# Designing a minibinder against a minor tail protein

The target is a minor tail protein, or possibly one domain of it: MKFSGDYLYRARVVAYPEGSHHDVDYGGEIHTEPVPGWRPPGWRPEGNYIDIMNTDEFVWPVTNQVYASRTTAKKRADLLESFGATAVVERSSRIEWPEEAAS

The starting binder has 75 residues: GSQSLSSYLLADLKRKALIAYLRSRGLSKSKAKDMYEEIDYYLAFMDEFDSVEEQLEQVENNPGLQRLIEEALAQ

The predicted pose of the binder on its target:
């Protein structure tokens, strides 16, 4: 079997839209979190969103997933940008296979 | 290092396992791939799964995703 790639990819947000996030204090630790109830201008839960997500509120796509395909990561970055974020595709360092590391 | 290799293998296995699940439900190869893309869109809004089994359980236990699969089977 042939591996098709040597890298992992992810979408990374460079900037979220102004007003979409706020700082919340958890006992002296400040976290930046989405503002409850915020949604992109004109966004509505369409298709099967409510049934699948069990909410009518906007949820940002997560950015902690990694993919074997740059095309998949690009789709995620484009999705983030469709909601007003600025996003890029990041590539990992080269994956090190045990055989390569041993040589 | 070795964690990067494990992440690559897990990402590949998640996709293949979900497509195999969809085919086991009765979808043709091409319909299973189309349905995978639609389900994967919604997975983008959910927390990362630690295993293939967790991903499959989320799909199996999600009534909205199951309805999508049933609609595709009815075509």
């Amino acid at each position: 079997m042939k591996f098709s790639g040597d890298y992992l990819y992810r979408a990374r947000v460079v900037a979220y839209p102004e007003g979409s996030h706020h700082d919340v204090d958890y006992g002296g630790e400040i976290h930046t979190e989405p503002v409850p109830g915020w949604r992109p201008p004109g966004w509505r839960p369409e298709g099967n969103y409510i049934d699948i997500m069990n909410t009518d509120e906007f949820v940002w796509p997560v950015t902690n997933q990694v993919y074997a395909s740059r095309t998949t990561a690009k789709k995620r970055a484009d999705l983030l940008e469709s909601f007003g974020a600025t996003a890029v595709v990041e590539r990992s360092s080269r994956i090190e296979w045990p055989e390569e590391a041993a040589s | 290092g070795s964690q990067s290799l494990s992440s690559y293998l897990l990402a590949d296995l998640k996709r293949k396992a979900l497509i195999a699940y969809l085919r086991s439900r009765g979808l043709s190869k091409s319909k299973a791939k189309d349905m995978y893309e639609e389900i994967d869109y919604y997975l983008a809004f959910m927390d990362e799964f630690d295993s293939v089994e967790e991903q499959l359980e989320q799909v199996e236990n999600n009534p909205g995703l199951q309805r999508l699969i049933e609609e595709a089977l009815a075509q």

Everything said here about binding, structures and outcomes alike, comes from computation rather than measurement.

At the start, binder helix 1 lies against target L8, Y67 and I95. Helix 2 sets F45 among target M53, V59, P61, L79 and F83, while E37 and D40 pair with target K75 and R76. The following loop meets target Q65, and helix 4 covers target I52. Each new design is made from, and compared with, the best so far, called the working design.

## Contacts along the helices

Would Y8D, Y42A, E48F and R67I together be expected to raise or lower binding?

Result: Lower it, by a large margin. No reliable pose emerges, so the new contacts are unknown. The substitutions remove aromatic rings that lay against target L8 and I52, along with the salt bridge to target D51, and any of these losses could matter.

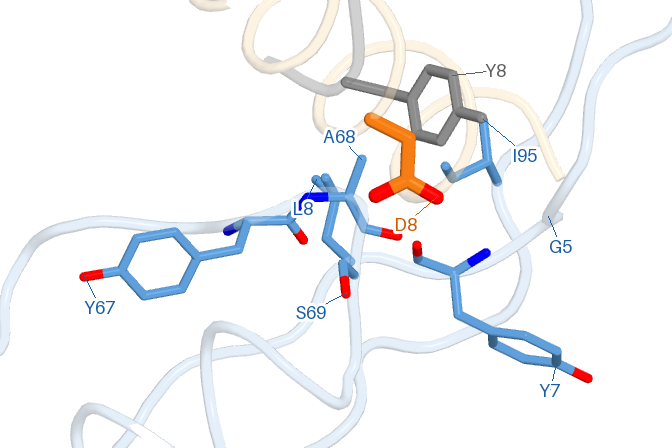
Y8D near target L8, Y67 and I95, with the variant laid onto the earlier pose, the old side chain gray, the new one orange and target residues blue. Throughout, dashed lines are the polar contacts of just the one model drawn; the description keeps to bonds found in a majority of the models.

Is the design with L5M, Y41W, A44Q and D47L predicted to be worse at binding?

Result: Yes, far worse. Binder Q44 adds a hydrogen bond to target R76, but W41 only grazes target L79, and M5 keeps target I95 while losing W97 and P98. The new polar bond apparently cannot repay the lost packing.

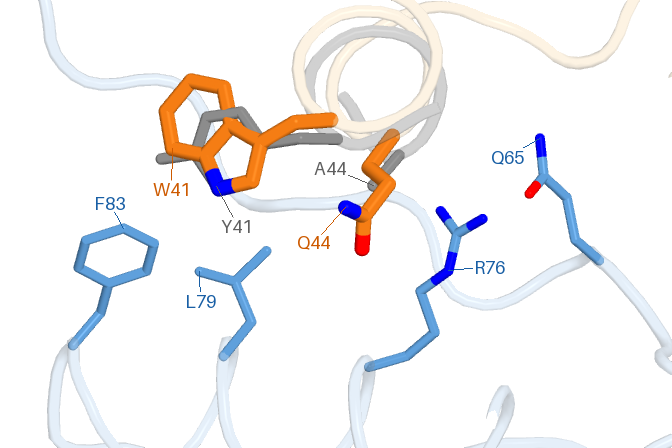
A44Q and Y41W beside target Q65, R76 and L79.

Do L5V, A11D, Y42F and A44W compromise predicted binding?

Result: Yes, severely. Binder W44 spreads across target P61, R76 and L79, and F42 reaches target Y49 and M53. In helix 1, however, V5 has no lasting contact and D11 gives up target Y67. More contact in one place need not improve the whole.

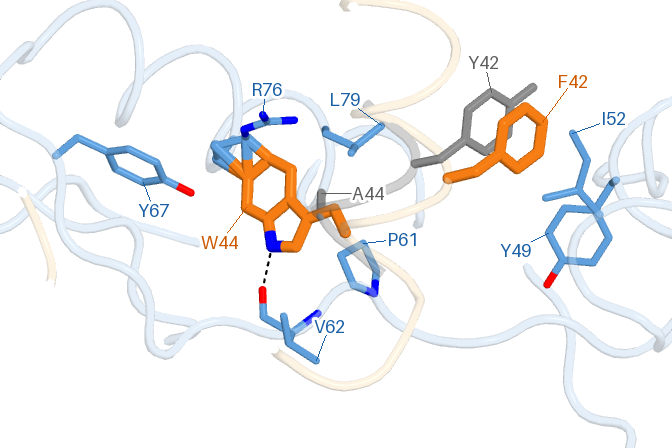
A44W and Y42F with target Y49, I52, P61, R76 and L79.

## The loop after helix 2

Predicted gain, loss or no change from S7L, D47P, E48I and P63S?

Result: Gain, and this becomes the working design. Where binder E48 met only target Q65, I48 also covers V62 and N64. Binder L7 now rests on target L8, and M46 trades its hydrogen bond to target Q65 for packing on M53. Added nonpolar contact plausibly helps, though P47 and S63, which make no lasting contact, could contribute through shape.

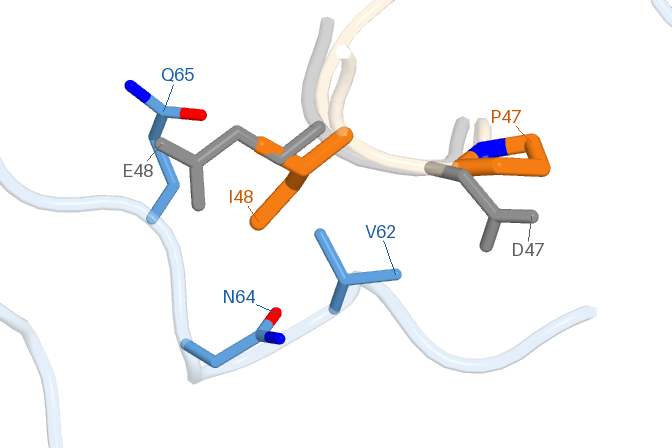
E48I and D47P near target V62, N64 and Q65.

Would you tell me whether the design with L7S, K14Q and I48E is predicted to bind more tightly or more loosely?

Result: More loosely. Binder S7 leaves target L8 and E48 leaves target V62, while position 14 only brushes target Q65 either way. Restoring these polar residues costs packing, which supports the idea that L7, I48 or both are useful.

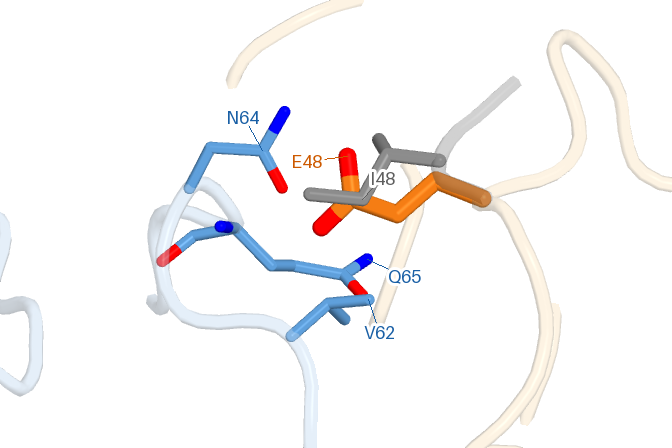
I48E beside target V62, N64 and Q65.

## Helices 1 and 2

Should the design with L5F and Y8D be considered a downgrade in predicted binding?

Result: Yes, a large one. Binder F5 loses leucine's contacts with target I95, W97 and P98. Binder D8 hydrogen-bonds to the backbone of target A68 but no longer reaches I95 or W97. A charge beside target L8 may be costly, since it must shed water to sit there.

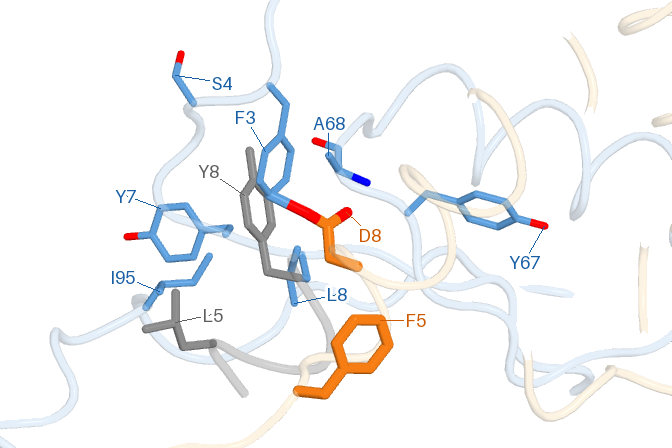
Y8D and L5F near target L8, A68 and I95.

Would A44M and I48N be expected to raise or lower binding?

Result: Lower it. Binder M44 extends to target L79, but N48 keeps only target N64, losing V62 and Q65. The salt bridge from binder E37 to target K75 also goes, perhaps because the longer side chain at 44 nudges helix 2.

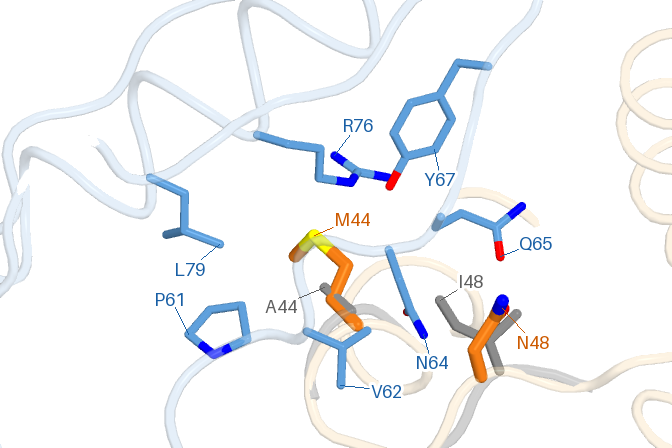
A44M and I48N with target V62, N64, Q65, R76 and L79.

Is the design with L7V, Y41F and A44K predicted to bind worse than the working design?

Result: Yes, much worse. Binder K44 brings a positive charge close to target R76, where repulsion is likely. Binder F41 loses target L79, and V7 shifts from target L8 to V66.

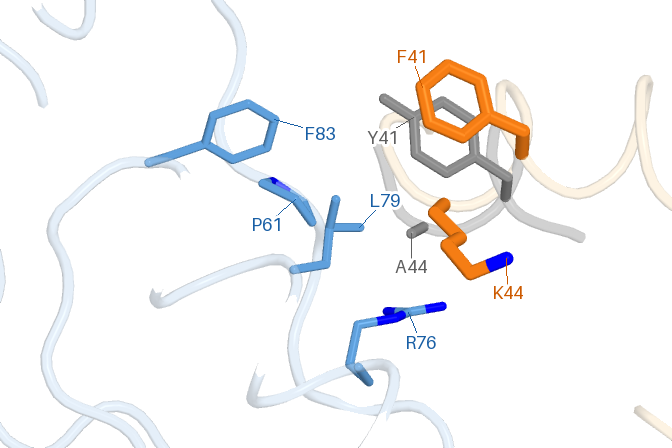
A44K and Y41F near target R76, L79 and F83.

Do Y8A and L9I compromise predicted binding?

Result: No, they improve it, and both are carried forward. Binder A8 gives up the tyrosine's broad contacts, including target I95 and W97, and settles on V66. Binder I9 engages target F3, where leucine had no lasting partner, and L5 moves onto target L8. The smaller residue may let helix 1 sit differently, though its effect cannot be separated from that of I9.

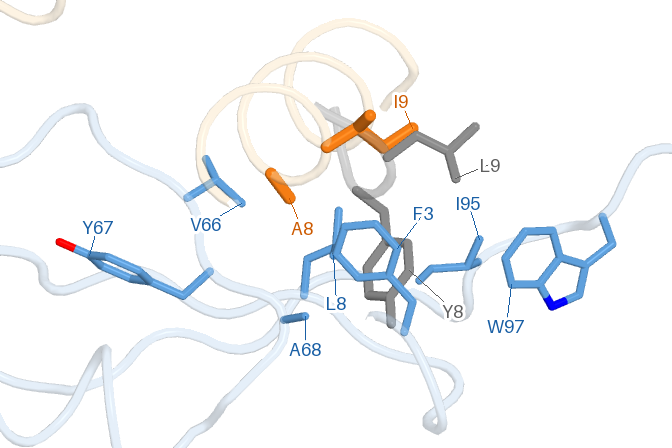
Y8A and L9I among target F3, L8, V66 and I95.

Predicted gain, loss or no change from S24R and M46K?

Result: A large loss. Binder position 24 stays off the interface. Binder K46 still lies on target M53 and adds a hydrogen bond to the backbone of I52, but its charge may suit this nonpolar patch poorly. Helix 1 also loses contacts with target L8 and V66.

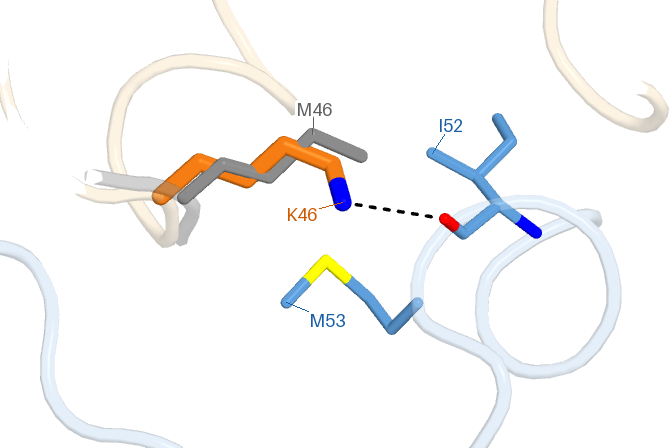
M46K beside target I52 and M53.

Does the model have the design with Y41W and A44K binding more tightly or more loosely?

Result: Much more loosely. Binder W41 only skims target L79, on which tyrosine rested, and K44 lies against target R76 and L79. The salt bridge to target K75 disappears. Lysine beside arginine is again a suspect, but so is the altered ring.

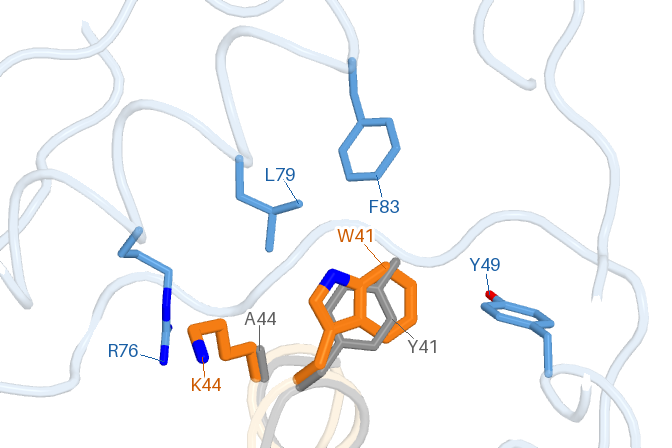
A44K and Y41W with target Y49, R76 and L79.

## Helix 4 and the rest of the binding face

Should the design with S4P, K14Q and L65F count as a predicted downgrade?

Result: No, an upgrade, and it becomes the working design. Binder P4 keeps target V66, F65 keeps target I52, and Q14 has no lasting partner. Binder N62 and L68 actually stop packing against target I52, so the contacts do not explain the gain. Proline may steady the start of helix 1, or phenylalanine may cover the isoleucine better.

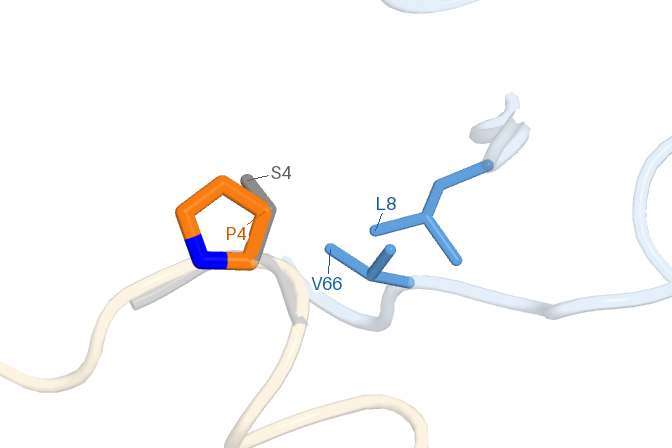
S4P near target L8 and V66.

Would P4F, L7H, A44I and I48M be expected to raise or lower binding?

Result: Lower it, sharply. The old partners remain, while binder F4 adds target R10 and I44 adds target R76. These contacts offer no clear cause, although branched isoleucine is less comfortable in a helix than alanine.

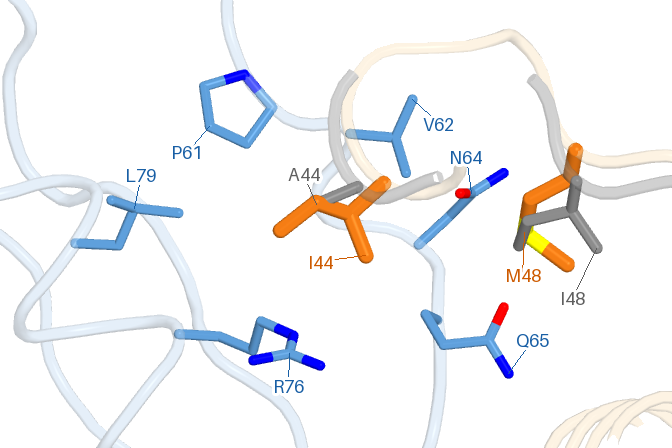
A44I and I48M beside target V62, N64, Q65 and R76.

Is the design with P4I and A8D predicted to be the worse binder?

Result: Yes, by a wide margin. Binder I4 lets go of target V66. Binder D8 hydrogen-bonds to the backbone of target A68 but loses F3. As before, that bond may be too little compensation for placing an acid among nonpolar side chains.

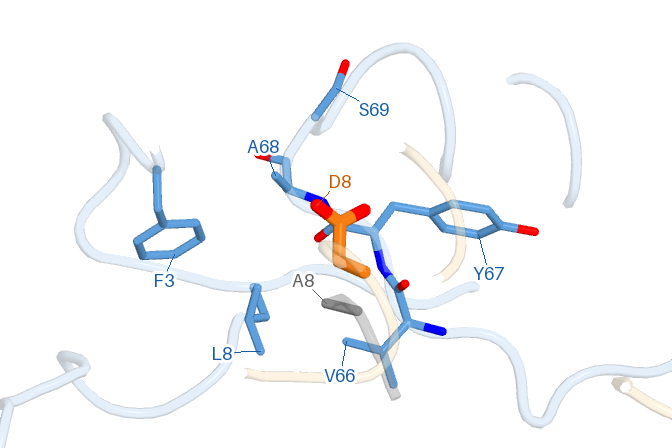
A8D with target F3, V66, Y67 and A68.

Do L13Y and F65K compromise predicted binding?

Result: Yes, badly, and no pose can be trusted. Binder L13 only brushed target M1, whereas F65 lay on target I52. Putting a charge there is a plausible cause, though Y13 could also disturb the binder's fold.

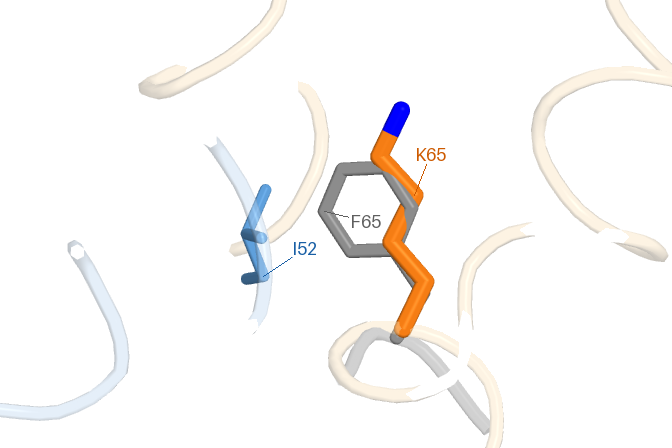
F65K next to target I52.

Predicted gain, loss or no change from L7S, F45M, I48E and R67K?

Result: A heavy loss. Binder M45 keeps the ring's partners and adds target V59, while E48 exchanges target N64 for V62. Binder S7 leaves target V66 to hydrogen-bond with Q65, and helix 1 loses target F3. The shorter K67 hardly reaches target D51, so the salt bridge goes too.

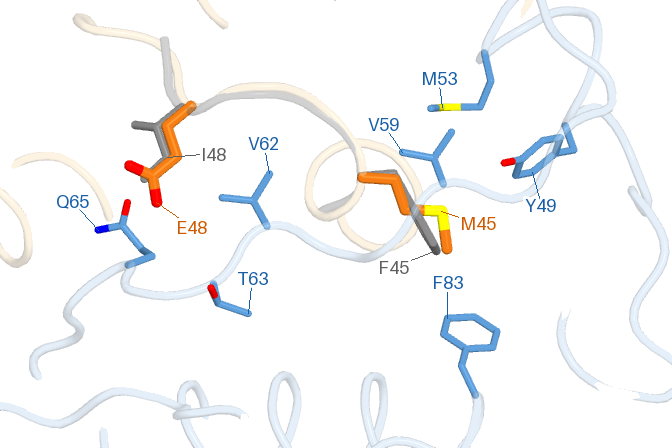
F45M and I48E near target M53, V59, V62, Q65 and F83.

Would you say the design with L7I, A8K, G64P and R67K is predicted to bind more tightly or more loosely?

Result: Far more loosely, and the pose shifts. Binder I7 and K8 leave target V66 for the neighbourhood of L8, and helix 1 loses contacts with target F3. Binder P64 presses against target D51 and I52, but K67 makes no salt bridge. Losing anchors on both helices may explain the movement.

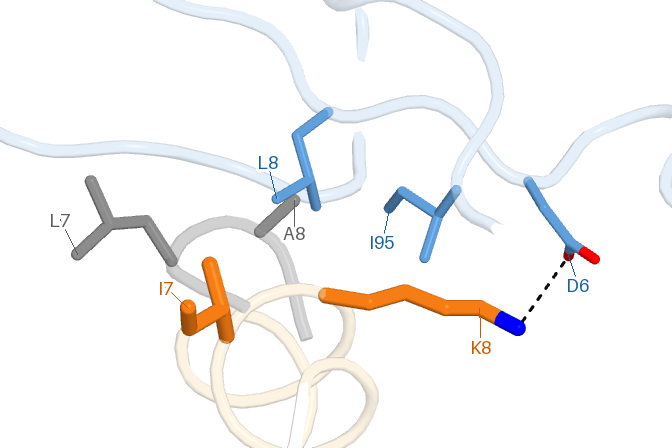
A8K and L7I near target D6, L8 and I95, with the old binder laid onto the new pose.

Should the design with L7G and A44Y be considered a predicted downgrade?

Result: Yes. Binder Y44 spreads over target P61, V62, R76 and L79 and adds a hydrogen bond to the V62 backbone, but G7 retains only a trace of leucine's contact with target V66. Glycine's flexibility may also weaken helix 1.

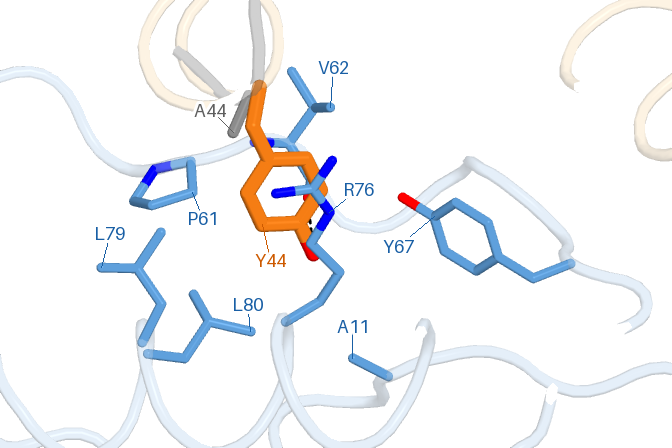
L7G's companion substitution, A44Y, among target P61, V62, R76 and L79.

## The interface as a whole

The best design carries S4P, S7L, Y8A, L9I, K14Q, D47P, E48I, P63S and L65F. It is predicted to bind far better than the start, with a confidently modelled interface.

Its sequence is: GSQPLSLAILADLQRKALIAYLRSRGLSKSKAKDMYEEIDYYLAFMPIFDSVEEQLEQVENNSGFQRLIEEALAQ

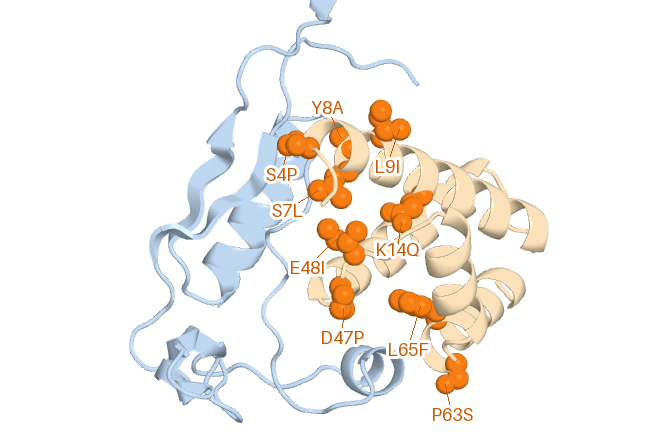
The final complex, with the target pale blue, the binder pale orange and side chains that differ from the start as orange spheres.

What does this target want? The predictions favor a largely nonpolar face, although no substitution is tested alone. In helix 1 they favor P4, L5, L7, a small A8 and I9, which together cover target M1, F3, L8 and V66. In helix 2, aromatic Y41 meets target L79, Y42 meets target N48, Y49 and I52, and F45 sits among target M53, P61 and F83.

Alanine is favored at binder position 44. Its backbone hydrogen bond with target V62 survives every replacement, yet each design with a larger residue there fares worse. In the loop, the predictions favor hydrophobic M46 on target M53 and I48 against target N64 and Q65. Near target I52, binder N62 bonds to the backbone and F65 supplies nonpolar cover, while R67 has the reach to pair with target D51.

The predictions argue against charges at binder positions 8, 46 and 65, bulk at 44, and giving up L7, Y41, I48 or R67. They favor preserving the packing across all these patches over gaining an extra hydrogen bond in any one.